# Mutating an antibody Fv against a Dendrobium Myb/SANT-like protein

The target is a Myb/SANT-like domain-containing protein from Dendrobium, possibly a single domain of it: MRKQRECGPPTTWDIDSTLLYCDICIGEIELGNRPNTHFNKEGWTNLMNKFNSRTEKSYDRTQLKNKWDQLKKDWKLWKDLLRG

The starting Fv, numbered sequentially along its heavy (H:) and light (L:) chains, is: VH: QVQLTESGPGLVAPSQSLSITCTVSGFSLSQKSVHWVRQPPGKGLEWLVVIEGDDDEYYNSALKSRLSISKDNSKSQVFLKMNSLQTDDTAMYYCARGALLNYWGQGTTLTVSS VL: DIELTQSPATLSVTPGDSVSLSCRASQSVSHNLHWYQQKSHESPRLLIKYISRRASGIPSRFSGSGSGTDFTLSINSVETEDFGMYFCQQNKREPWTFGGGTKLEIK

The two are predicted to dock like this:
């Protein structure tokens, strides 16, 4: 049985949601919820709850993880979102 | 459609406590954040507090000792409480939704006067 | 707390003029600088998000620019409906803060 969200076409993220997600991710890193190379369970729970609470979106954990992985690979985009 | 509506006592005496209510529709309080912002007459905007969908609360540090926020998800209501009111707490009080404050209520006026 | 300083406090113009409103942050707010418009007897409304991105329904005569600590809202050819208050706001760090506002009024 497929998981709740399978690997189909990636969710297209608007720029506003991307910028807010980056802010939330930075906050979790500052709280220590990414101690090594991965967000811990608390980190992912907080990312999902805060992102959905603060945006007009309702994304699941898989969509958020896929976006995080995309941002890691596209560090130029990540740098542009943080710099202003 | 998203709507927020504030209601409150209008006039209170100094040293008393404020309780104002934001009634929302078009979204679930268990899933979206709601903020309180105030504006004294003829002055700028002051952010007060937010309650998140997961009940996390973040307060303006200058006012934290006098403020509390709560909500009732089943009634779609957010409550702002403020103790030890003074005349400089006279303001329009707004509730607003989201990290970009995309939706605002019409506001409710609080006058603190003896 | 991050302090936002807006200048000028008041800007008196004739419709058709082009104007710029300044917002300076006491420390970097990265991209997290937004602008709100508030007309007389109305609630604030989001005007510009993330320095330069117009909110839905905002006319193209409004534009934003800047980075880090220095930000500008520009209005090209002011219209009569544009008079009112303009506030910058940061949501980089709690507490969120607003600038003191610039009043745009008819000369």
């Amino acid at each position: 049985m497929r998981k709740q969200r399978e690997c189909g076409p990636p969710t297209t993220w608007d720029i506003d949601s991307t910028l807010l997600y980056c802010d939330i991710c930075i906050g979790e890193i500052e709280l220590g919820n990414r101690p090594n190379t991965h967000f811990n369970k608390e980190g992912w729970t907080n990312l999902m709850n805060k992102f959905n609470s603060r945006t007009e979106k309702s994304y699941d954990r898989t969509q958020l993880k896929n976006k995080w992985d995309q941002l890691k690979k596209d560090w130029k985009l990540w740098k542009d979102l943080l710099r202003g | 459609q998203v709507q927020l509506t504030e209601s409150g006592p209008g006039l209170v005496a100094p040293s008393q406590s404020l309780s104002i209510t934001c009634t929302v529709s078009g979204f679930s309080l268990s899933q979206k954040s709601v903020h309180w912002v105030r504006q004294p007459p003829g002055k700028g905007l002051e952010w007060l507090v937010v309650i998140e969908g997961d009940d996390d609360e973040y307060y303006n540090s200058a006012l934290k000792s006098r403020l509390s926020i709560s909500k009732d998800n089943s009634k779609s209501q957010v409550f702002l409480k403020m103790n030890s009111l003074q005349t400089d707490d006279t303001a329009m009080y707004y509730c607003a939704r989201g990290a970009l404050l995309n939706y605002w209520g019409q506001g409710t006026t609080l006058t603190v006067s003896s | 707390d991050i302090e936002l300083t807006q200048s000028p406090a008041t800007l008196s113009v004739t419709p058709g003029d082009s104007v710029s409103l300044s917002c300076r942050a006491s420390q970097s707010v990265s991209h997290n600088l937004h602008w709100y418009q508030q007309k007389s007897h109305e609630s604030p409304r989001l005007l510009i998000k993330y320095i330069s991105r117009r909110a839905s329904g905002i006319p193209s005569r409004f534009s934003g620019s800047g980075s880090g600590t220095d930000f500008t809202l520009s209005i090209n050819s002011v219209e009569t409906e544009d008079f009112g208050m303009y506030f910058c706001q940061q949501n980089k760090r709690e507490p969120w803060t607003f600038g003191g506002g610039t009043k745009l009024e008819i000369k």

Every structure and outcome here is a computed prediction, and no binding has been measured.

## Round 1

L:I51, in CDR-L2, has no steady contact with the target. Does I to P at position L:51 make the binder stickier?

No, it is predicted to be about equally sticky, so the starting design remains the current lead. Proline makes no steady contact either, which may explain the tolerance, although L:Y50 stops resting against target D16.

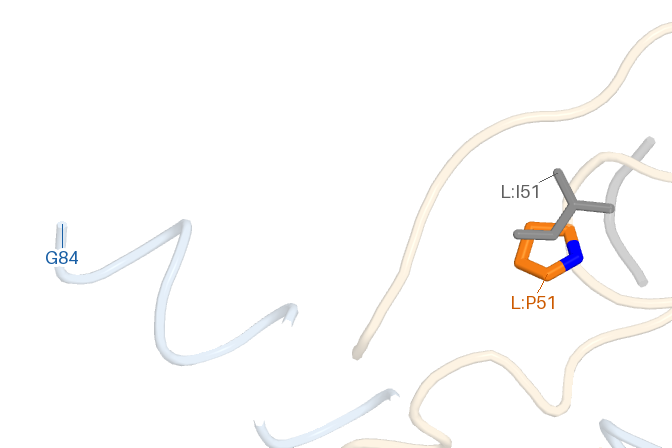
I to P at position L:51 is shown with target G84, with the old side chain gray, the new one orange and the target blue. Throughout, dashed lines are the polar contacts of just the one model drawn; the text follows the consensus of the predictions, so the two can differ.

## Round 2

H:R97, in CDR-H3, forms a salt bridge with target E56. If the current lead acquires R to Y at position H:97, which way does binding move?

Downward, the prediction says. No reliable pose emerges, but neutral tyrosine cannot replace the charge pair, a likely reason for the loss.

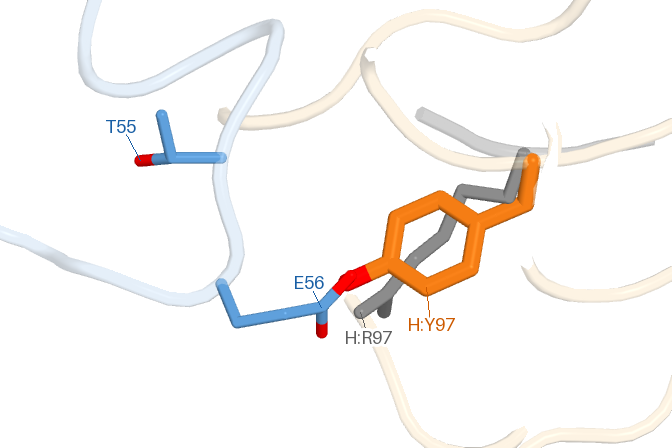
R to Y at position H:97 is overlaid on the earlier pose, with target T55 and E56.

## Round 3

The backbone of H:G53, in CDR-H2, hydrogen-bonds to target S53. How does G to S at position H:53 compare with the current lead in affinity?

Its predicted affinity falls short, and its placement is uncertain. The loop may need glycine's small size or backbone freedom to approach the target helix.

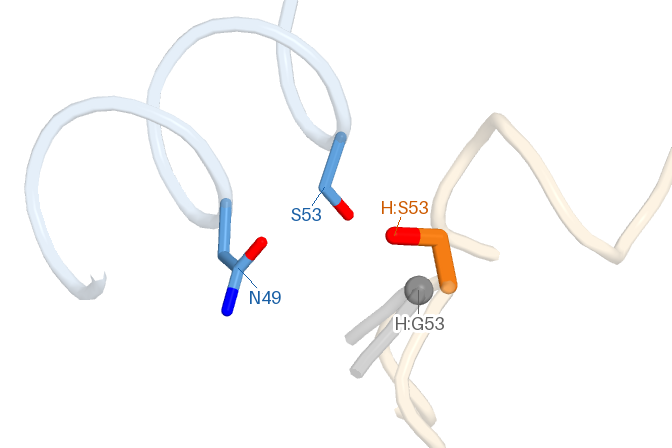
G to S at position H:53 is shown with target N49 and S53.

## Round 4

H:S33, in CDR-H1, hydrogen-bonds to target S53 through both backbone and side chain. Which binds more tightly, the current lead or a variant with S to P at position H:33?

The current lead does, by a wide predicted margin. The variant's contacts are unresolved, but proline lacks both the backbone NH and the hydroxyl, so it probably dismantles this network.

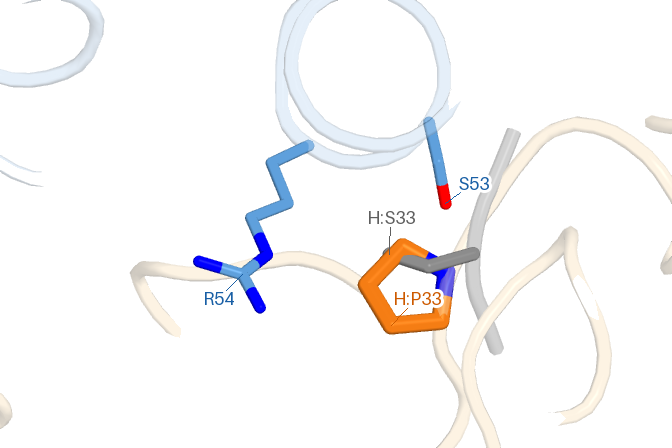
S to P at position H:33 is shown with target S53 and R54.

## Round 5

H:E52, in CDR-H2, hydrogen-bonds to target S53 and lies against target R54, forming a salt bridge. Does E to T at position H:52 improve binding?

No, predicted binding declines sharply, with no dependable pose. Threonine is uncharged and probably too short to reach the same partners.

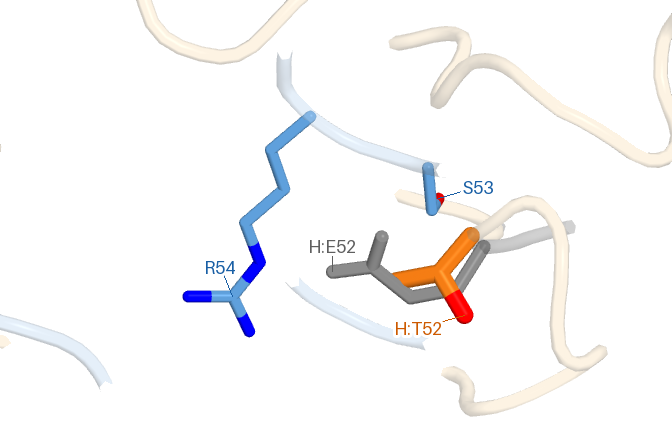
E to T at position H:52 is overlaid on the earlier pose, with target S53 and R54.

## Round 6

E to Y at position H:52 replaces that same partner of target S53 and R54. What is the expected consequence for binding?

Decline. The variant cannot be placed with confidence. Since both a small and a large neutral residue lose ground, the missing negative charge is the likely cause.

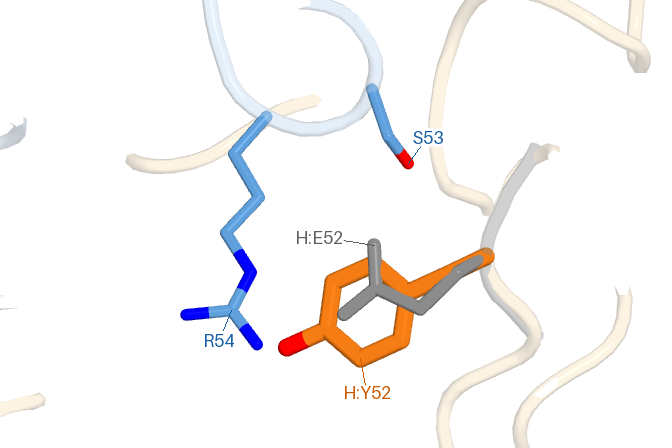
E to Y at position H:52 is overlaid on the earlier pose, with target S53 and R54.

## Round 7

H:E52 engages target S53 and R54, while L:Y50, in CDR-L2, rests against target D16 and L19. Does E to Y at position H:52 plus Y to M at position L:50 make the binder stickier?

No, it is predicted to be far less sticky, and its pose is unclear. The drop exceeds that for H:Y52 alone, suggesting that losing the ring at L:50 adds a cost.

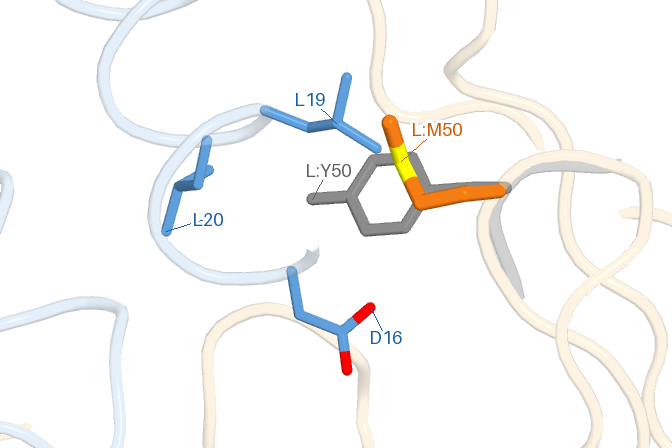
Y to M at position L:50 is overlaid on the earlier pose, with target D16, L19 and L20.

## Round 8

H:S33 holds target S53 through hydrogen bonds. If the current lead acquires S to T at position H:33, where does binding move?

Probably nowhere, as the prediction stays flat. Threonine keeps the network, presumably because it retains the NH and hydroxyl that proline lacks. It adds a hydrogen bond to target S53, and H:D54 gains a salt bridge with target K50, without evident benefit. The mutation is not kept.

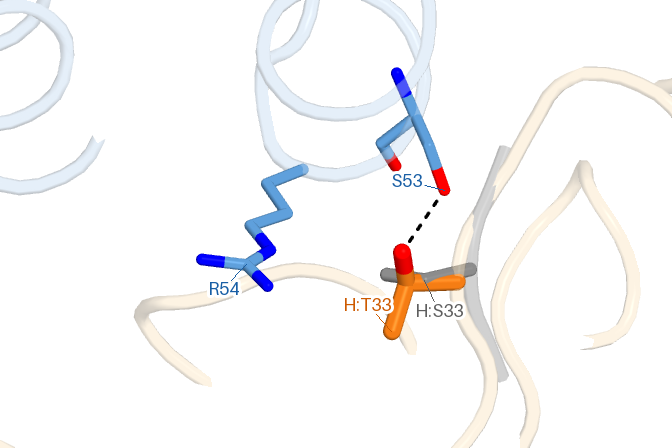
S to T at position H:33 is shown with target S53 and R54.

## Round 9

The H:G53 backbone bonds to target S53, whereas L:I51 has no steady partner. Which binds more tightly, the current lead or a variant with G to T at position H:53 and I to H at position L:51?

The current lead is predicted to bind far more tightly, and the variant has no trustworthy pose. Neither mutation is tested alone, though crowding at H:53 would fit round 3.

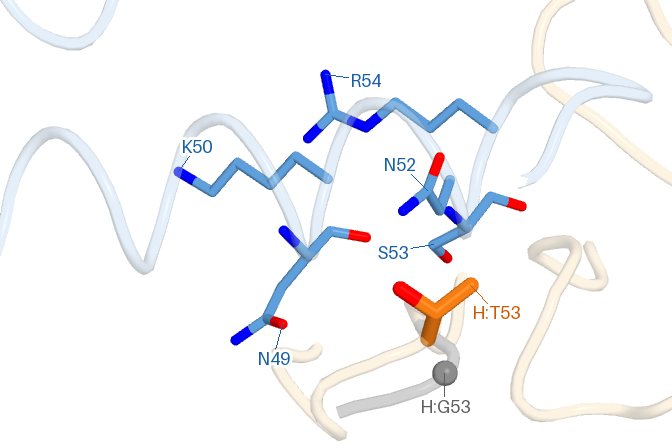
G to T at position H:53 is overlaid on the earlier pose, with target N49, K50, N52, S53 and R54.

## Round 10

H:N102, in CDR-H3, only grazes target E56, and L:N32, in CDR-L1, hydrogen-bonds to target D23. Does N to I at position H:102 plus N to A at position L:32 improve binding?

No, computed binding declines, and the new contacts are uncertain. Alanine's side chain cannot hydrogen-bond, and isoleucine may sit poorly near a charge, so either mutation could be responsible.

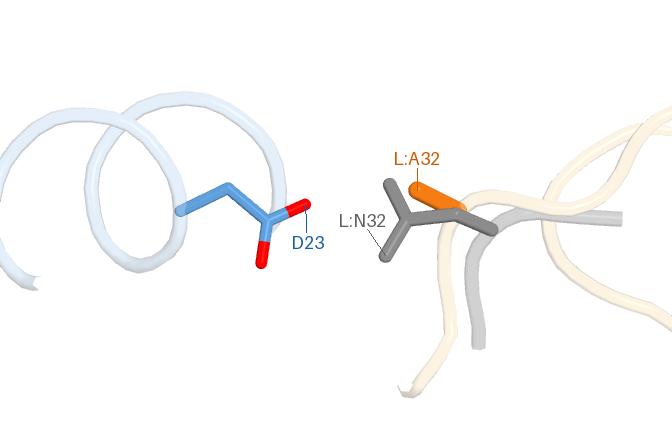
N to A at position L:32 is shown with target D23.

## Round 11

L:S30, in CDR-L1, makes no lasting target contact. What is the predicted effect of S to T at position L:30 on binding?

Improvement. This variant becomes the current lead. Threonine also lacks a steady partner, while H:D54 gains a salt bridge with target K50. That bridge brings no evident benefit in round 8, so the contacts do not explain this gain.

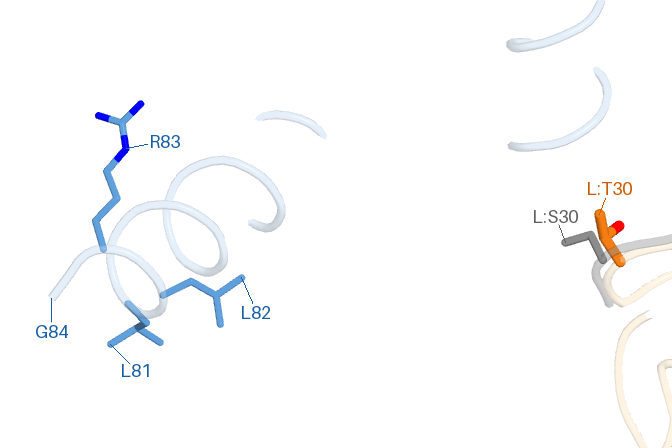
S to T at position L:30 is shown with target L81, L82, R83 and G84.

## Round 12

H:A99, in CDR-H3, nestles against target L20 and R54 and shares a backbone hydrogen bond with the latter. Does A to L at position H:99 make the binder stickier?

No, it is modelled as about equally sticky, so alanine stays. Leucine makes the same contacts, suggesting that extra bulk fits but adds little.

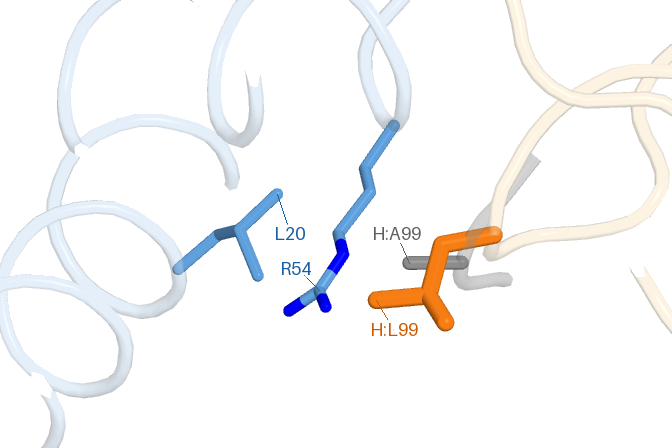
A to L at position H:99 is shown with target L20 and R54.

## Round 13

H:D54, in CDR-H2, touches target N49 and forms a salt bridge with target K50. If the current lead acquires D to H at position H:54, which way does binding move?

Upward, by prediction, and the mutation joins L:T30 in the current lead. Histidine lies against both target N49 and K50, while the salt bridges to that lysine from H:D54 and H:D56 disappear. The ring's packing may be worth more than charge pairs that compete with water.

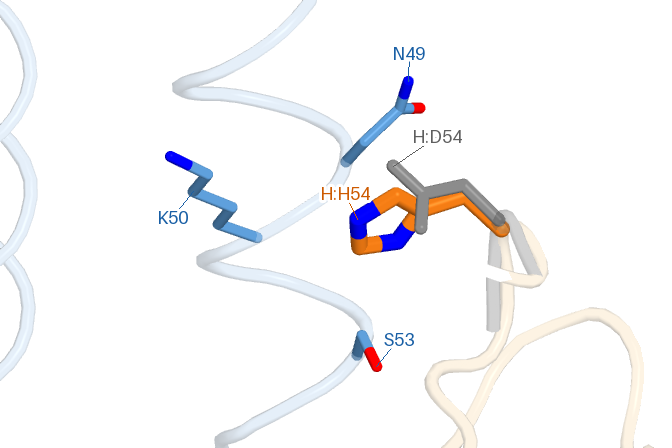
D to H at position H:54 is shown with target N49, K50 and S53.

## Round 14

L:Y50 rests against target D16 and L19, and L:K92, in CDR-L3, has no steady partner. How does Y to F at position L:50 plus K to R at position L:92 compare with the current lead?

The variant outperforms it in predicted affinity, and both mutations are kept. L:F50 retains the packing and extends it to target L20, while L:R92 forms salt bridges with target D23 and E30. Elsewhere, L:R93 pairs with target E30 and H:L100 meets target D16. L:H31 and L:N32 lose hydrogen bonds to target D23, though L:N32 now packs against it. Better hydrophobic fit and charge matching may both help, but neither mutation can be credited separately.

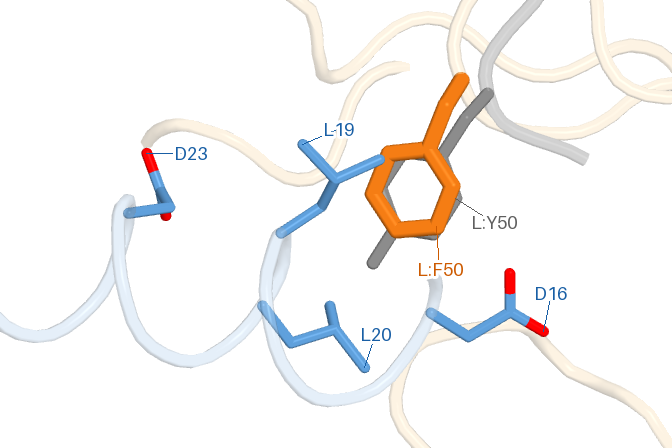
Y to F at position L:50 is shown with target D16, L19, L20 and D23.

## Round 15

L:N91, in CDR-L3, just brushes target L20 and D23. Which binds more tightly, the current lead or a variant with N to H at position L:91?

Neither, as they look equivalent in the prediction, and asparagine stays. Histidine only skims target L20, and L:N32 regains its hydrogen bond to target D23. Contact at L:91 is perhaps too light for this swap to matter.

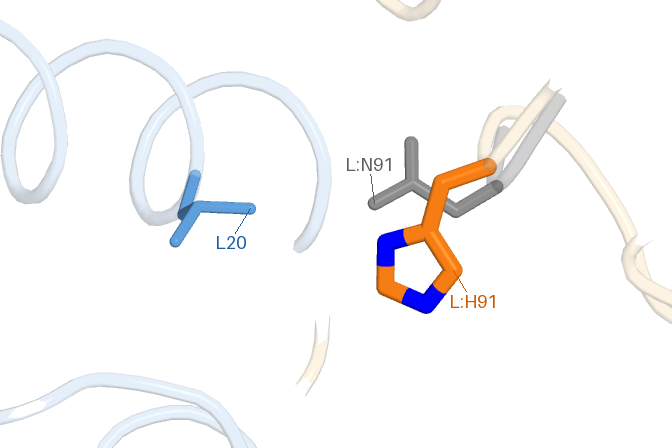
N to H at position L:91 is shown with target L20.

## What this target wants

The best design comes from round 14 and carries H:H54, L:T30, L:F50 and L:R92. It is predicted to bind far better than the start, with moderate confidence in the modelled interface.

Its sequence is: VH: QVQLTESGPGLVAPSQSLSITCTVSGFSLSQKSVHWVRQPPGKGLEWLVVIEGHDDEYYNSALKSRLSISKDNSKSQVFLKMNSLQTDDTAMYYCARGALLNYWGQGTTLTVSS VL: DIELTQSPATLSVTPGDSVSLSCRASQSVTHNLHWYQQKSHESPRLLIKFISRRASGIPSRFSGSGSGTDFTLSINSVETEDFGMYFCQQNRREPWTFGGGTKLEIK

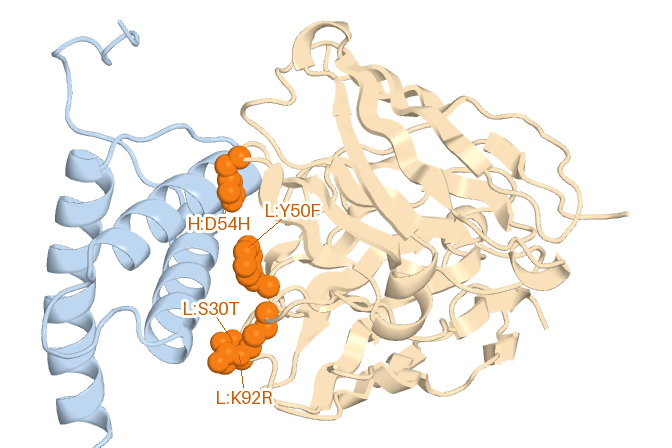
The final complex shows the target in pale blue and the binder in pale orange, with side chains that differ from the start as orange spheres.

Around target N49 to K57, the predictions favor preserving the heavy chain's polar contacts. That means an acid at H:52 for target R54, a base at H:97 for target E56, serine or threonine at H:33 for target S53, and glycine at H:53. H:K32 bonds to the target backbone, histidine is preferred to aspartate at H:54, and alanine suffices at H:99.

Along the helix from target I15 to E30, they favor an aromatic ring at L:50 against the leucines, flanked by positive charges. L:K49 and L:R53 meet target D16, L:R92 meets target D23 and E30, and L:R93 also meets target E30.

They argue against proline at H:33, added bulk at H:53, and neutral replacements at H:52 or H:97.